# Fitting a nanobody to the loops of an S4 domain protein

How do you grip a surface that is both greasy and charged? This site, on an RNA-binding S4 domain-containing protein from Lactobacillaceae, consists mostly of loops, where aromatic rings and prolines sit among acidic and basic side chains. A binder has to cover the nonpolar parts without leaving buried polar groups short of partners.

Target sequence: MDSAVFQHFRPEERPFIERINDWRNQALNEYRPILTDFLDPRQVFLIEAVLGKLDDTFRYWQDGGYNQAERQRVIFAPGYFQPESADFQIKLFEIKYPTKFATLSHGRILGTLVNSGLDRSQFGDIITDGERWQFFGVETMSQFFTEQITKIGPINVRVESVPLLEAVTPVVDWQDETIIVTSMRLDTIIAETFNISRQRAKDLVENSRVQVNWSVNEHPDFQVDLLDMLSVRKYGRIQIREVLGKTRKERYKLEIATLRRESLSH

Starting nanobody: EVKLVESGGGLVQPGGSLRLSCAASGFTFSEYYMGWYRQTPGKQRDLVADIYTTGREFYGDSVKGRFTISRDNTKNTVYLQMNSLKPEDTAVYYCAARATIYTPIDYWGQGTQVTVSS

Every structure and outcome here is a computed prediction, and none has been checked in the lab. Residues are numbered sequentially along each chain, not by an antibody scheme. All mutations are in the binder, and each mutant is compared with the baseline, the best design so far.

## 1. R56H

R56 sits in CDR2. The starting design has no reliable pose, so its contacts are unknown. With R56H, would you expect a stronger or weaker binder?

Prediction: Weaker. Histidine is shorter and usually uncharged, but the mutant's pose is also uncertain, so no contact explains the result.

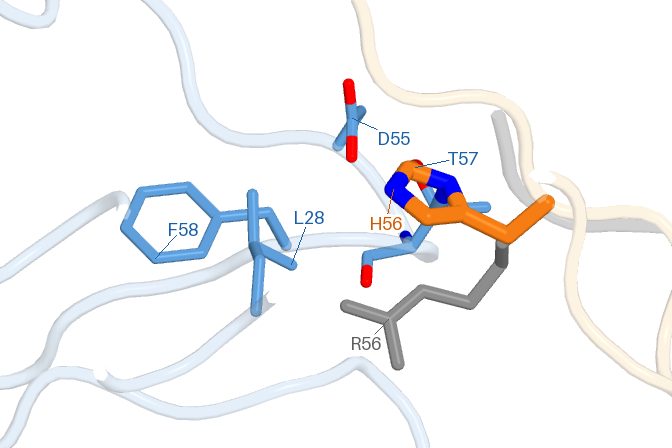
R56H near target L28, D55, T57 and F58, with the baseline overlaid on the mutant's pose (old side chain gray, new orange, target blue). These views use one predicted model apiece and draw its polar contacts as dashes; the description keeps to bonds found in a majority of the models.

## 2. Y102S and P104S

Does binding get worse or better with two serines in CDR3, Y102S and P104S?

Prediction: Worse, most likely. The pose stays unresolved. Losing both an aromatic ring and a rigid proline may leave a floppier loop with less to bury.

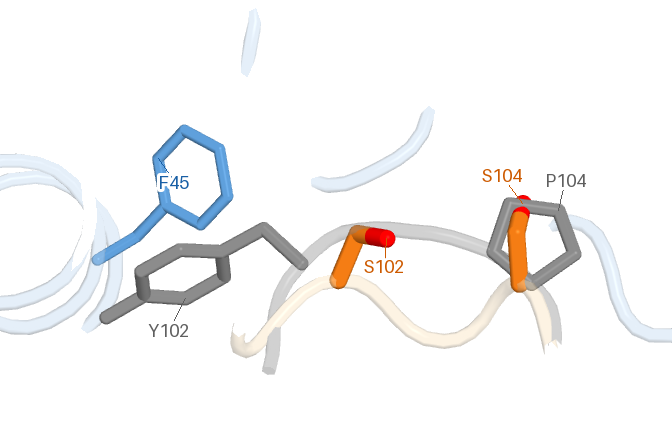
Y102S and P104S near target F45, with the baseline overlaid on the mutant's pose.

## 3. Y102G and P104S

At the same CDR3 positions, does Y102G with P104S help or hurt?

Prediction: Hurts. Again no clear pose emerges. Glycine removes the side chain altogether and could loosen the loop further.

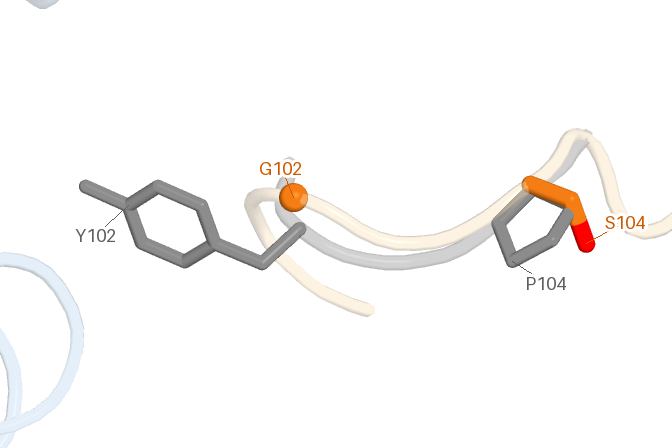
Y102G and P104S, with the baseline overlaid on the mutant's pose and no target residue close enough to draw.

## 4. F58W and T103N

F58W enlarges a CDR2 ring, and T103N puts an amide in CDR3. Will they let the binder engage the target more strongly?

Prediction: No, less strongly. Without a trustworthy pose or single mutants, neither change can take the blame.

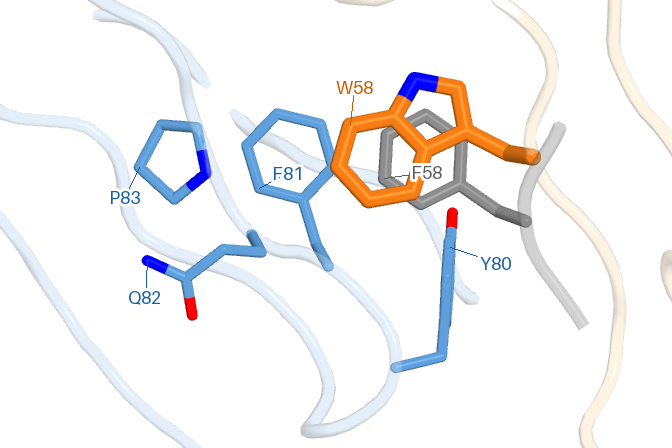
F58W beside target Y80, F81, Q82 and P83.

## 5. Y59F and Y102K

Y59F removes a CDR2 hydroxyl, while Y102K trades a CDR3 ring for a flexible, positive side chain. Would you call the result stronger or weaker?

Prediction: Weaker. The binder's placement remains too doubtful to say why.

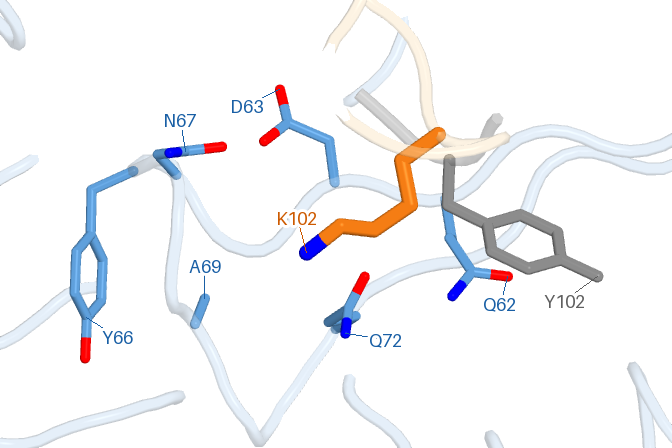
Y102K near target Q62, D63, Y66 and N67, with the baseline overlaid on the mutant's pose.

## 6. Y102F and P104N

In CDR3, Y102F keeps the ring without its hydroxyl, and P104N frees the backbone. Is binding worse or better?

Prediction: Worse, most likely. There is still no dependable pose, and the cost could lie with the hydroxyl, the proline or both.

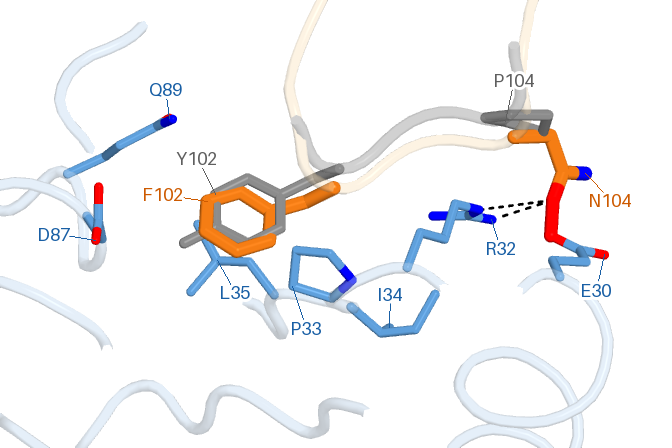
Y102F and P104N among target R32, P33, I34, L35 and D87.

## 7. I101L and Y102S

I101L moves a side-chain branch in CDR3, and Y102S shrinks its neighbor. Does the pair help or hurt?

Prediction: Hurts. Contacts remain unknown, though the missing tyrosine is a recurring suspect.

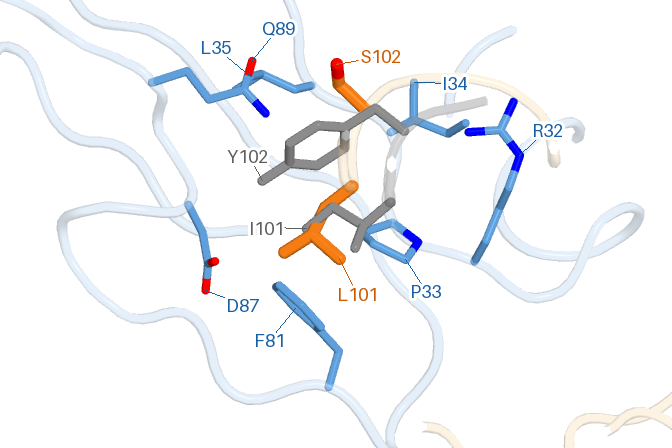
I101L and Y102S near target R32, P33, F81 and D87.

## 8. Y102M

Will Y102M alone, putting a flexible nonpolar chain in CDR3, make the binder engage more strongly?

Prediction: No, less strongly. Even without a settled pose, this single change suggests that tyrosine offers more than greasiness. The starting design remains the baseline.

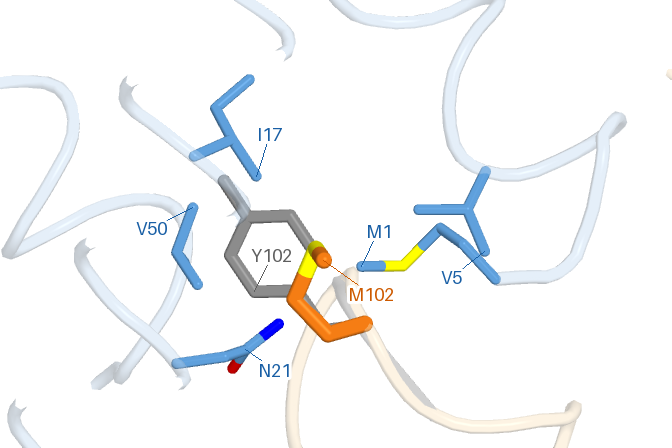
Y102M near target M1, V5, I17, N21 and V50, with the baseline overlaid on the mutant's pose.

## 9. D50E

D50, in CDR2, has no contacts that can be assigned. If D50E lengthens it by one carbon, is the binder stronger or weaker?

Prediction: Stronger. A credible pose appears, with E50 just grazing target Y80. The charge is unchanged, so extra reach may matter, although so light a touch hardly explains the gain. D50E joins the baseline.

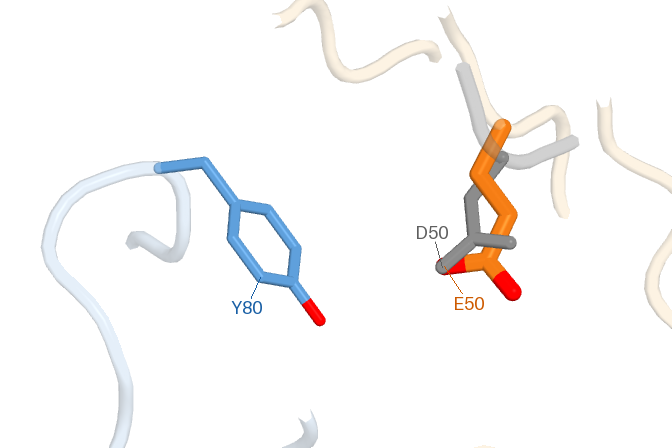
D50E beside target Y80.

## 10. Y102S and T103S

Binder Y102 now rests against target P33, I34 and L35. Its backbone hydrogen-bonds to target R32, and its hydroxyl to the backbone of target D87. Binder T103 only brushes that arginine. Does binding get worse or better with Y102S and T103S?

Prediction: Much worse, most likely. The pose becomes unreliable. Serine has a hydroxyl but probably cannot reach the same partner or replace the ring's packing, though the two mutations are not separated here.

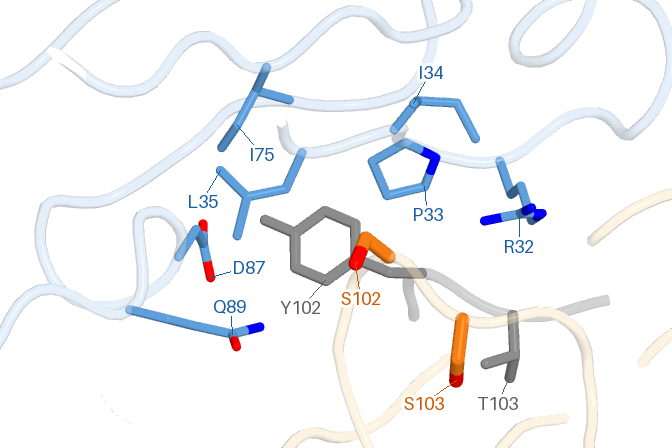
Y102S and T103S among target R32, P33, I34, L35 and D87.

## 11. I101L and T103S

Binder I101 lies against target P33 and F81, while binder T103 skims target R32. Do I101L and T103S help or hurt?

Prediction: They hurt badly. No convincing pose survives. Both mutations remove a branch next to the backbone, which may alter the shape of CDR3, and leucine may fit the nonpolar patch poorly.

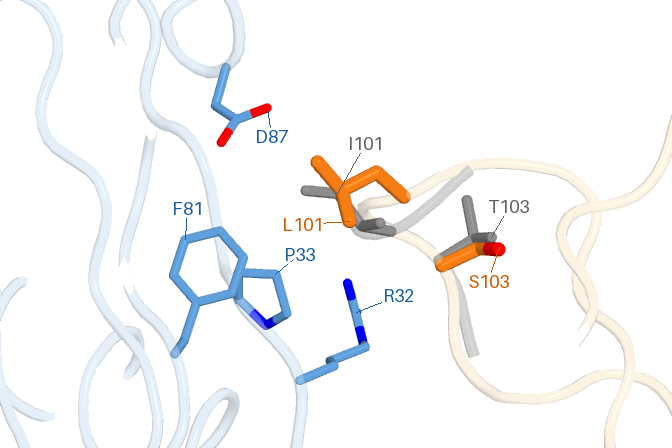
I101L and T103S near target R32, P33, F81 and D87.

## 12. T53D and T100G

Neither T53 in CDR2 nor T100 in CDR3 makes a lasting target contact. Will T53D and T100G let the binder engage more strongly?

Prediction: Yes, far more strongly. Neither new residue holds a contact either, but binder I101 gains packing against target D87. Glycine might let CDR3 settle closer, although the aspartate could also contribute. Both mutations carry forward.

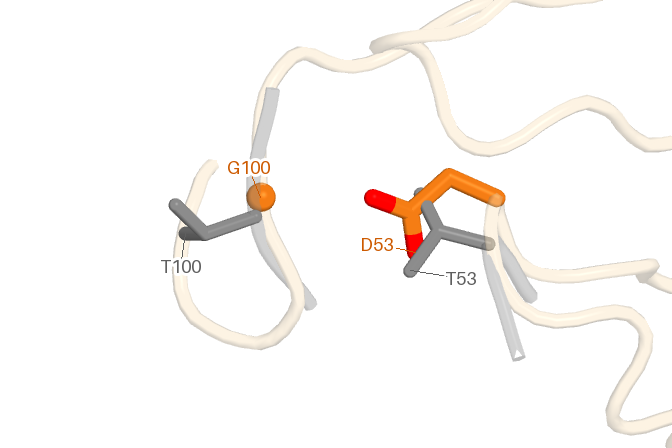
T53D and T100G, with no target residue close enough to draw.

## 13. E57T and T103S

E57 in CDR2 has no consistent target partner, and T103 in CDR3 lightly touches target R32. With E57T and T103S, would you expect a stronger or weaker binder?

Prediction: Stronger. The contacts at both positions are unchanged and offer no explanation. Removing a negative charge may suit a site that includes target E84 and D87. Both mutations enter the baseline, and the tolerance for S103 here hints that Y102S and I101L drove the losses in mutants 10 and 11.

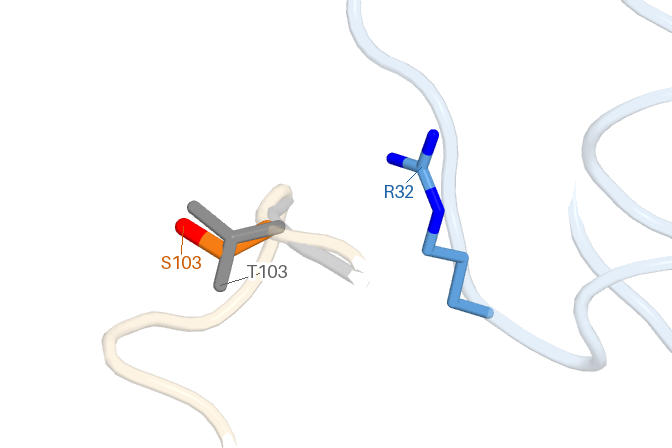
T103S beside target R32.

## 14. R56E and R98Y

Binder R56 forms salt bridges with target E84 and D87, leans on E84 and hydrogen-bonds to the backbone of target Q82. R98, in CDR3, just reaches target R32 and P33. Is binding worse or better with R56E and R98Y?

Prediction: Far worse, most likely. The pose is no longer well defined. Placing glutamate beside two target acids plausibly turns attraction into repulsion, though R98Y may add to the damage.

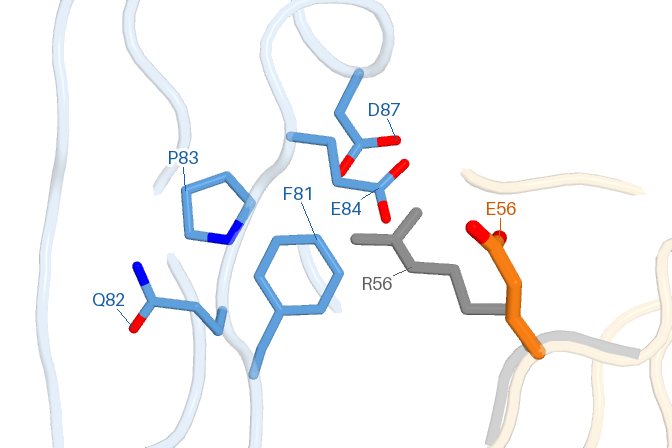
R56E near target Q82, E84 and D87, with the mutant overlaid on the baseline's pose.

## 15. Y102W

Binder Y102 nestles among target P33, I34, L35, I75 and Q89, keeping its hydrogen bonds to target R32 and D87. Does Y102W help or hurt?

Prediction: Hurts a great deal. The mutant cannot be placed reliably. Tryptophan is probably too bulky for this niche, and it lacks the hydroxyl that reaches the target backbone.

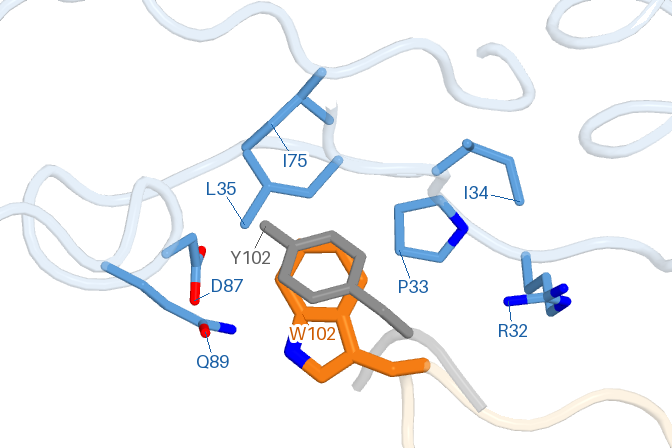
Y102W among target R32, P33, I34, L35, I75, D87 and Q89.

## 16. Y52N and R56L

In CDR2, Y52 grazes target F81, while R56 pairs with target E84 and D87 and the Q82 backbone. Will Y52N and R56L make the binder engage more strongly?

Prediction: No, far less strongly. The pose turns uncertain again. Leucine can form neither salt bridges nor side-chain hydrogen bonds, a likely cost, and losing the Y52 ring may also count.

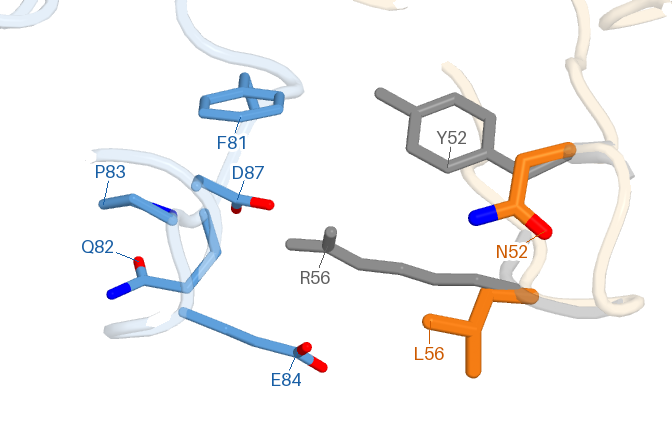
Y52N and R56L near target F81, Q82, E84 and D87, with the mutant overlaid on the baseline's pose.

## What this target wants

The best design is mutant 13, carrying D50E, T53D, E57T, T100G and T103S. It is predicted to bind far better than the start, with moderate confidence in its modelled interface.

Final sequence: EVKLVESGGGLVQPGGSLRLSCAASGFTFSEYYMGWYRQTPGKQRDLVAEIYDTGRTFYGDSVKGRFTISRDNTKNTVYLQMNSLKPEDTAVYYCAARAGIYSPIDYWGQGTQVTVSS

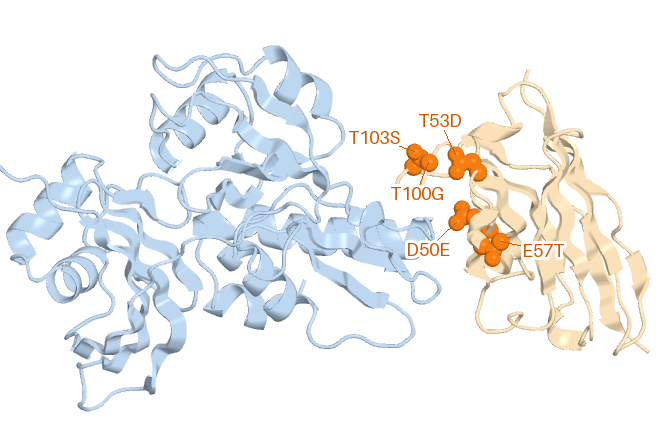
The whole final complex, target pale blue and binder pale orange, with side chains that differ from the start as orange spheres.

The predictions favor tyrosine at binder position 102, where a ring packs against the target's P33 to L35 loop and a hydroxyl reaches the D87 backbone. They also favor arginine at binder position 56, long and positive enough to pair with target E84 and D87.

Nonpolar binder side chains complete the modelled interface. Framework L47 meets target Y31 and Y80, F58 meets target Y80 and F81, I101 meets target F81 and D87, and P104 lies against target R32.

The predicted gains come from positions with little or no direct contact: E50 alone, D53 with G100, and T57 with S103. The models argue against replacing binder Y102, even with another large hydrophobic residue, and against giving up the charge of R56. They also suggest caution at binder F58, I101 and P104, although those change only alongside other mutations.